Student: The target is an EAL domain-containing protein from Gammaproteobacteria.

Target sequence: MSYLKKLPIHKLKIDQSFVAGLPEDRDDISISRAVIALGKSLGLSIVAEGVETESQAEFLAKESCDELQGYLFLKPVPAETFVQLLQESAQD

Starting minibinder: PNYRIVPPEENSIPIEELIEALKKMIKYLEKEGFHDLVELLEEFIEELEEEAEEGEFEEGEEIEIKAINGNLVILFRDSDGDEVLIFELRRNQ

Predicted starting complex, target first:
Amino acid sequence: MSYLKKLPIHKLKIDQSFVAGLPEDRDDISISRAVIALGKSLGLSIVAEGVETESQAEFLAKESCDELQGYLFLKPVPAETFVQLLQESAQD
Amino acid sequence: PNYRIVPPEENSIPIEELIEALKKMIKYLEKEGFHDLVELLEEFIEELEEEAEEGEFEEGEEIEIKAINGNLVILFRDSDGDEVLIFELRRNQ
Repeated sequence: MSYLKKLPIHKLKIDQSFVAGLPEDRDDISISRAVIALGKSLGLSIVAEGVETESQAEFLAKESCDELQGYLFLKPVPAETFVQLLQESAQD
Repeated sequence: PNYRIVPPEENSIPIEELIEALKKMIKYLEKEGFHDLVELLEEFIEELEEEAEEGEFEEGEEIEIKAINGNLVILFRDSDGDEVLIFELRRNQ
């Protein structure tokens, strides 16, 4: 008689140190894609931290990262919302 | 940082599904040349298999996978929000 064990995994988070080199650094690209693929395979939300530039946000949104956090936000927001807000404030 | 942790029961995952997903991640990372990271993930899978036999997560406990200071890190967080490093995965190699 066996029981299926479940893990309380709530989200996957990409730390700012891997976001900082996006979209140019090969290792940052590979690691962020791996984390995103893991979260999508498991049906989890993926949050990227330390997003400061439009190019970082666009890369992560294009890779289907669910939420972005950084610079102007204390909590995660949907990636599409983050990109729109960055585009609106990019003139600063 | 004062980030709110959202309700725990929405994202319960069978351990077998996590193990399968980690094995796919391992195949990708091996192709990309992250052999040391692959080895650490294989050790993590062994720990998950052992936990599936005897361990129980308490209310409010969670596992996070993060990249910290250039390393991929898997953290256990208890119900008080205290983090315990499960293992550290190096991004270079």

Tutor: All structures and binding effects here are computed predictions, not measurements.

Student: Would N11G/E58D/I65V in the binder disrupt binding?

Tutor: No, predicted binding looks undisturbed. The edits trim two loop side chains and one on the first strand, but neither design docks convincingly, so there are no reliable contacts to compare. The starting design remains the template.

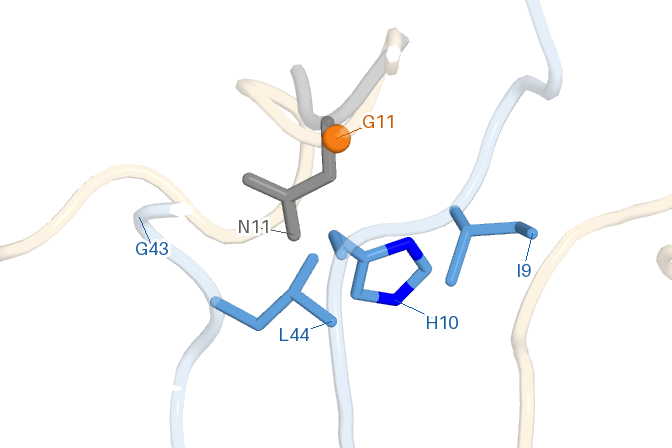
N11G near target I9, H10, G43 and L44, with the old side chain gray, the new one orange and target residues blue. Dashes in these pictures mark polar contacts in a single prediction; the text goes by what most predictions agree on, which may be fewer bonds.

Student: Suppose I15V/E61Q/I65V were introduced. What would happen?

Tutor: Probably little change at all. Shortening isoleucines in the first helix and first strand, and removing a charge from that strand, leaves the placement uncertain. The template stays.

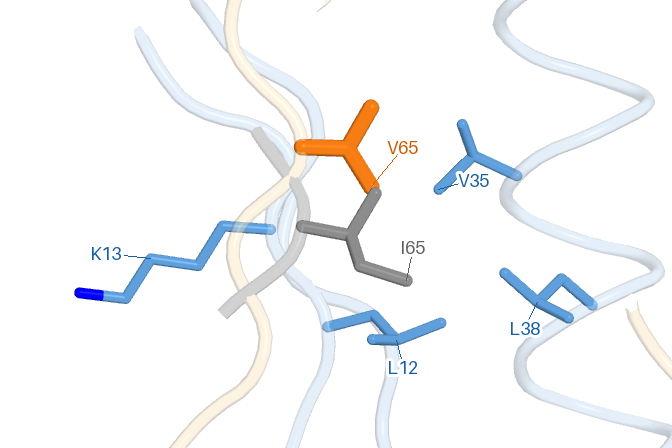
I65V with target L12, K13, V35 and L38.

Student: Is A21M/L22M a gain, a loss or neutral?

Tutor: A predicted loss. It puts two long, flexible side chains in the first helix, but without a trustworthy pose I can't say why that fares worse.

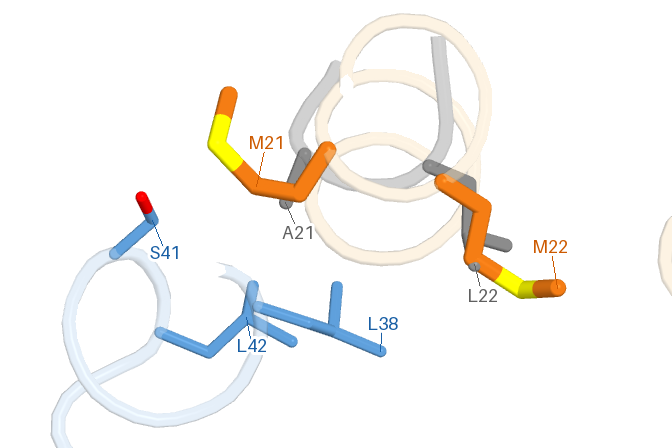
A21M/L22M with target L38, S41 and L42.

Student: Would I13G/E51R/F57L help or hurt?

Tutor: Hurt, by prediction. Two loops lose hydrophobic bulk and a charge reverses in the second helix. The binder still finds no definite position, so contacts offer no explanation.

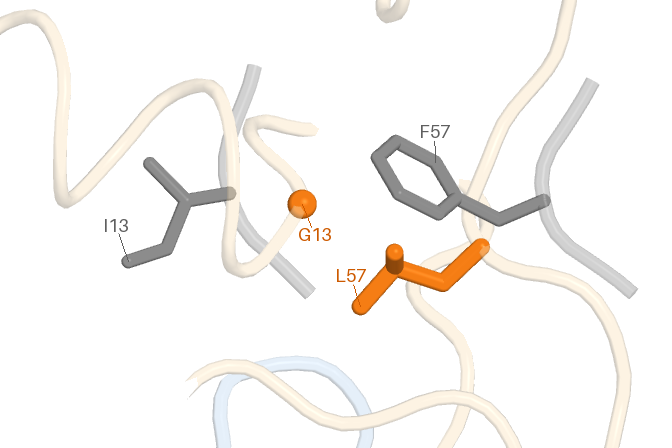
I13G/F57L, with the old binder laid onto the new pose and no target residue close enough to draw.

Student: Will the target be bound less tightly after P7A/L18K/F34Y?

Tutor: Yes, less tightly in the prediction. Alongside two loop edits, lysine replaces a leucine in the first helix. That could disturb hydrophobic packing, though no dependable pose supports the guess.

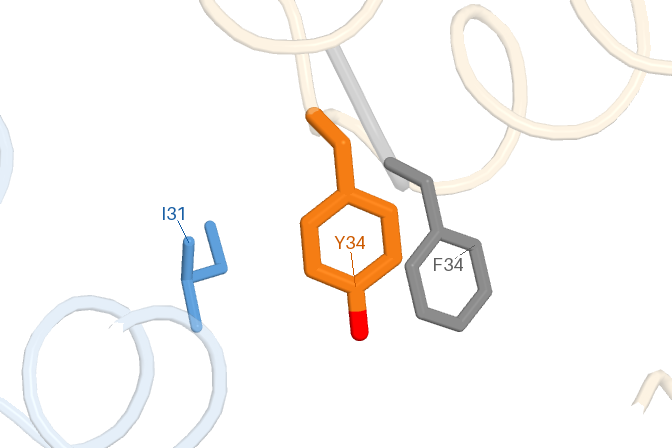
F34Y near target I31, with the old binder laid onto the new pose.

Student: Would E17D/I65L disrupt binding?

Tutor: No, computed binding is about the same. Faint contacts appear: D17 in the first helix grazes target L42, and L65 on the strand brushes target K13, V35 and L38. These bring no clear advantage, so the starting design remains the template.

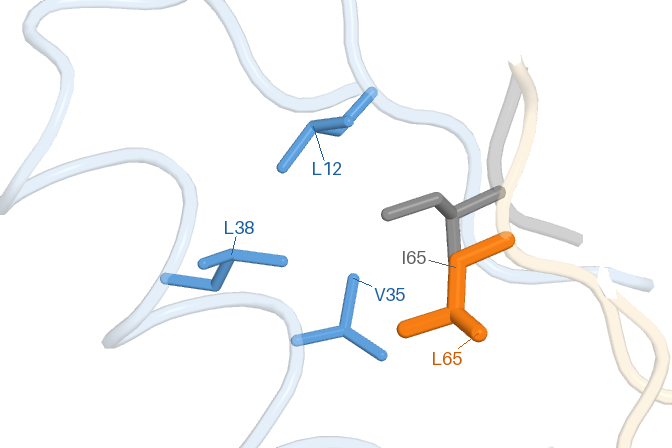
I65L with target L12, V35 and L38.

Student: What would happen with I13V/L37E/A67E?

Tutor: Binding would probably weaken. A loop residue shrinks, and glutamates replace nonpolar residues in the second helix and first strand. Burying those charges could be costly, but the docking is too uncertain to tell.

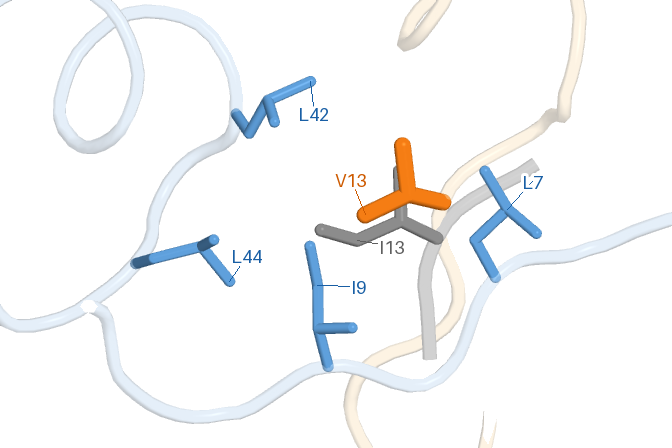
I13V with target L7, I9, L42 and L44.

Student: How would you label P14T/E16L/A67S?

Tutor: A predicted gain, and the new template. The binder now has a defined pose. T14, in a loop, rests against target L4 and K6. L16, in the first helix, packs against target Y3 and shares a backbone hydrogen bond with it. On the strand, S67 makes a hydrogen bond involving backbone with target S17 and touches target F18. Leucine plausibly suits an aromatic neighbor better than glutamate does, but the three edits share the credit.

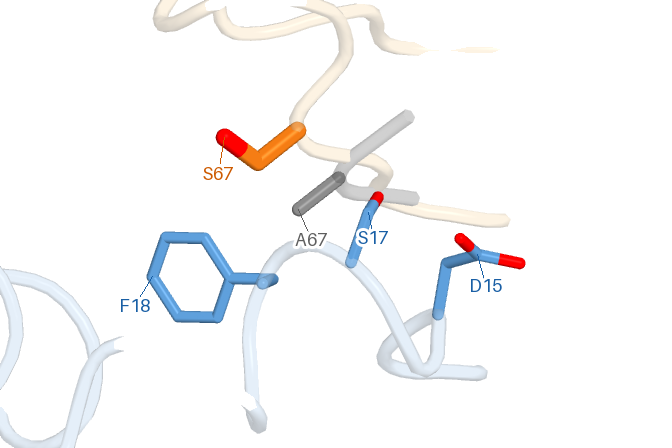
A67S with target D15, S17 and F18.

Student: Does N11G/E64V/I65V help or hurt that template?

Tutor: It is expected to hurt. In the template, N11 hydrogen-bonds with target I9 and H10, and E64 lies against target K13, close to the like charge of target D15. I65 packs on target L12 and pairs its backbone with target K13. The variant loses the defined pose, and no single edit can be blamed.

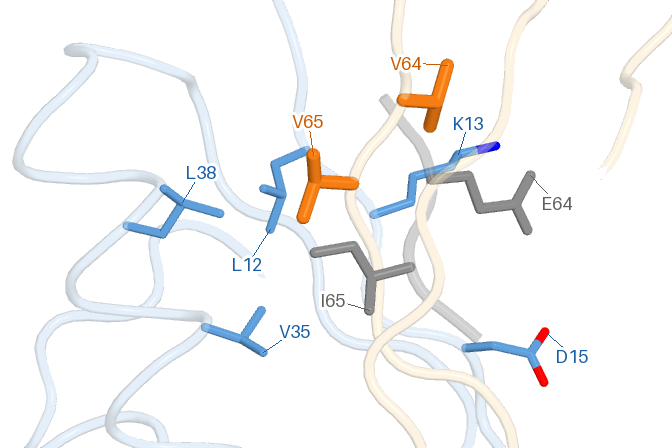
E64V/I65V with target L12, K13, D15, V35 and L38, the variant laid onto the earlier design's pose.

Student: Is the target held less tightly after Y28D/I65V?

Tutor: Yes, the prediction is weaker, and the pose again becomes uncertain. Y28, in the first helix, covers target S30 and A34, which a short, charged aspartate is poorly suited to do. Valine also offers less bulk to target L12. Either could matter.

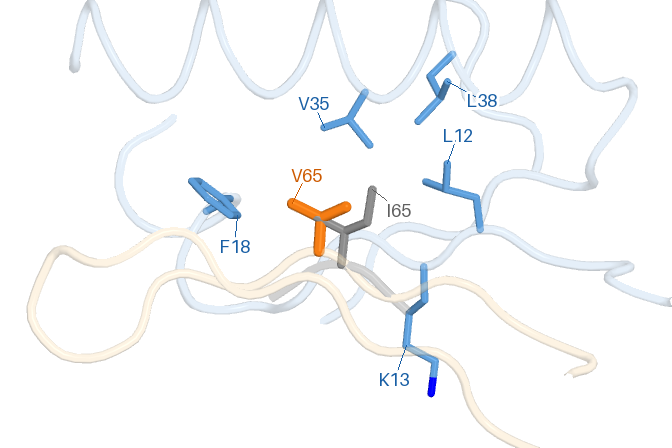
I65V with target L12, K13, F18, V35 and L38.

Student: Would L16E/Y28D disrupt binding?

Tutor: Yes, binding is predicted to suffer, with no reliable pose left. Acids replace both the leucine against target Y3 and the tyrosine against target S30 and A34. I infer that at least one of these patches needs an uncharged packing partner. The template stays.

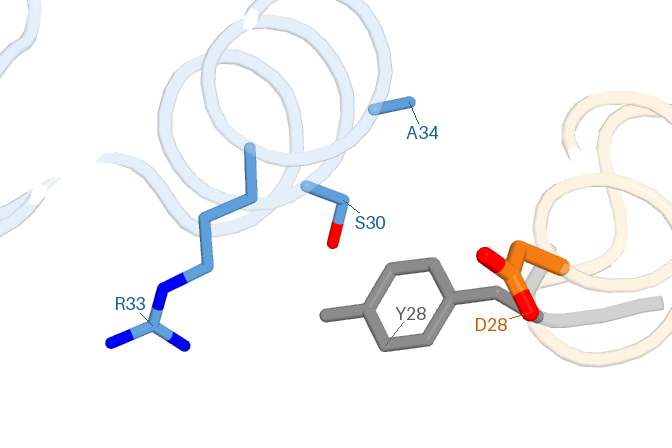
Y28D with target S30, R33 and A34.

Student: Suppose we introduce G60A/E61Q/S79K. What then?

Tutor: Binding would likely improve greatly, and this becomes the template. In the loop before the first strand, G60 only skims target P8 and I9, whereas A60 has a methyl group and packs against that isoleucine. Q61 keeps the backbone pairing with target H10 and adds packing and another hydrogen bond to it. Loop position 79 makes no lasting contact either way.

Elsewhere, binder S12 gains contact with target K6, T14 meets target K5, and E58 forms a salt bridge with that K5. Binder I15 loses its packing on target Y3 and its backbone bond to target K5. The closer fit at 60 and 61 is a plausible cause, though neither edit is isolated.

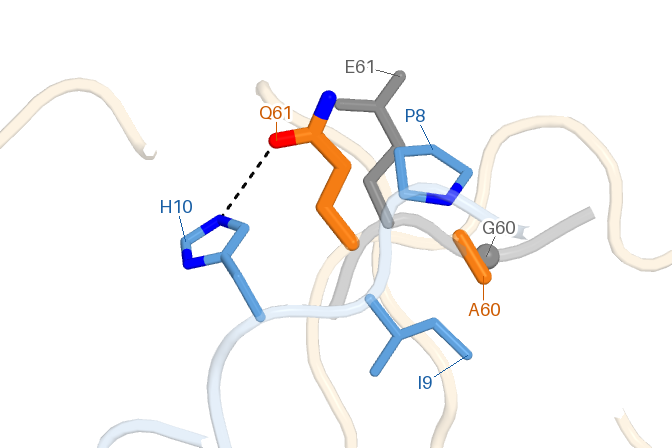
G60A/E61Q with target P8, I9 and H10.

Student: Gain, loss or neutral for L18V/E49K/A60G?

Tutor: A large predicted loss, with no settled pose. In the template, L18 only grazes target L42, E49 in the second helix lies against target Y3, and A60 meets target I9. Removing that methyl again may matter, but so may the charge reversal or altered packing within the binder.

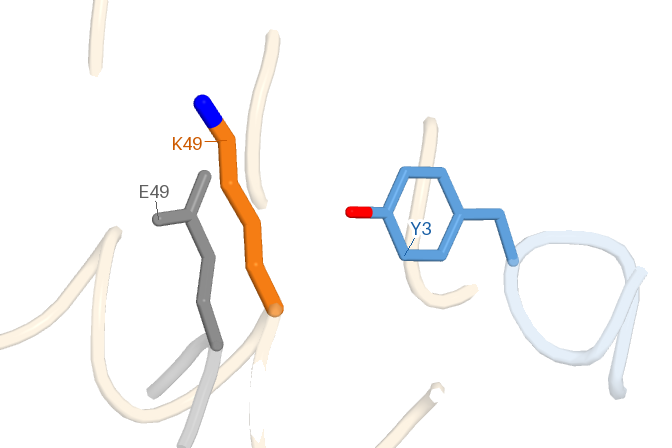
E49K with target Y3.

Student: Would N11G/I15V/E83A help or hurt?

Tutor: Neither, really, in the prediction. Position 11 trades packing on target H10 for a backbone bond with target I9. V15 keeps contact with target L7, adds packing on target Y3 and K5, and moves its backbone bond from that Y3 to K5. Loop position 83 stays off the interface.

Meanwhile, binder I13 shifts from target I9 to L7, binder E49 and G55 gain hydrogen bonds to target Y3 and K5 respectively, and T14 loses target K5 and K6. The exchanges seem to balance, and the template stays.

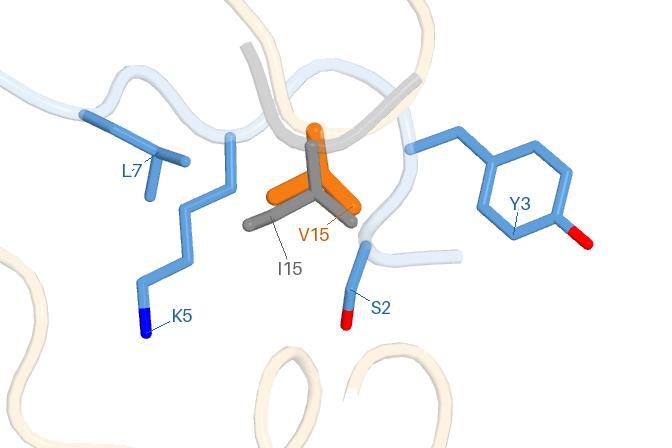
I15V with target S2, Y3, K5 and L7.

Student: Will binding be less tight after N11G/E64V?

Tutor: No, it is predicted to be tighter, making this the template. G11 gives up packing on target H10 and just skims target residues 7 to 10. V64 keeps the contact with target K13 while removing a negative charge close to target D15 and E49. Binder E62 loses a salt bridge to target K11 and now packs on target K13, which binder R77 also approaches despite their like charges.

Relief of acid repulsion is a reasonable inference, but it is no guarantee: the same pair fares worse with I65V on the earlier template.

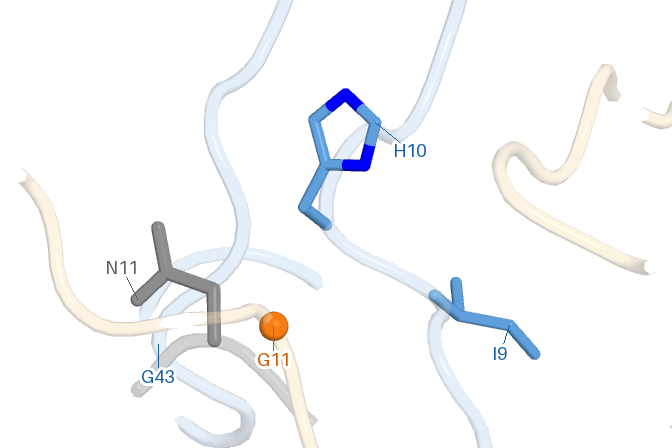
N11G with target I9, H10 and G43.

Student: Would Y28D/I65V/F76L disrupt binding?

Tutor: Yes, severely, according to the prediction. D28 loses the tyrosine's contact with target A34. V65 keeps its backbone bonds to target K13 and D15 and its packing on target V35, but no longer packs on target L12 or F18. On the second strand, L76 hardly reaches target I9, which F76 covers.

Binder I15 gains a backbone bond to target K5, but T14 loses that lysine and A52 loses target S2 and Y3. Strand pairing apparently cannot make up for so much lost packing.

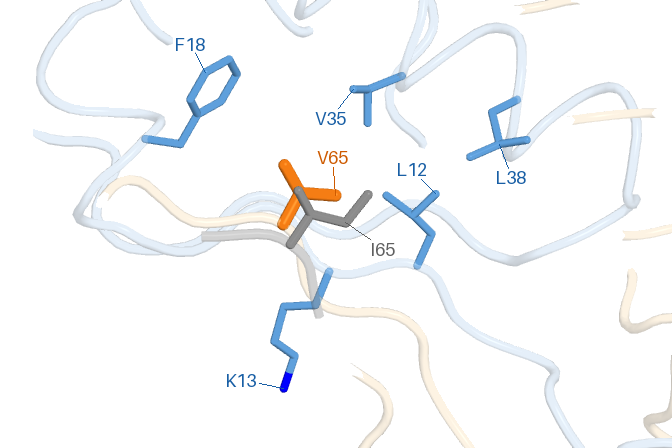
I65V with target L12, K13, F18, V35 and L38.

Student: Which design is best overall?

Tutor: The one carrying P14T/E16L/A67S, G60A/E61Q/S79K and N11G/E64V. Its predicted binding is far better than the start's, with a confidently modelled interface.

Final sequence: PNYRIVPPEEGSITILELIEALKKMIKYLEKEGFHDLVELLEEFIEELEEEAEEGEFEEAQEIVIKSINGNLVILFRDKDGDEVLIFELRRNQ

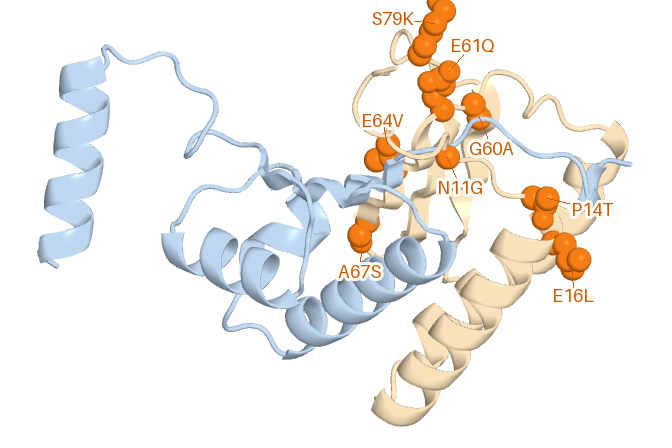
The final complex, with the target pale blue, the binder pale orange and side chains that differ from the start as orange spheres.

Student: What does this target want from a binder?

Tutor: The predictions favor a strand whose positions 61, 63 and 65 pair with the target backbone from H10 to D15, backed by hydrophobic packing. That means isoleucines at 63 and 65 against target L12, with I65 also reaching target F18 and V35, and A60 and F76 against target I9. Along the strand, they favor neutral, polar Q61 at target H10, uncharged V64 near the target's acids, and small S67 beside target S17 and F18.

Target residues 3 to 7 are met by binder T14 and hydrophobic I15 and L16, while binder E58 and E62 form salt bridges with target K5 and K13. Binder L22, M25, Y28, F34 and L37 supply nonpolar surface to the target helix around I31, A34 and L38.

The predictions argue against acids at binder positions 16 and 28, and against shrinking 60, 65 or 76 once the interface has formed. Each of those edits comes with others, so the combinations are better supported than any single rule.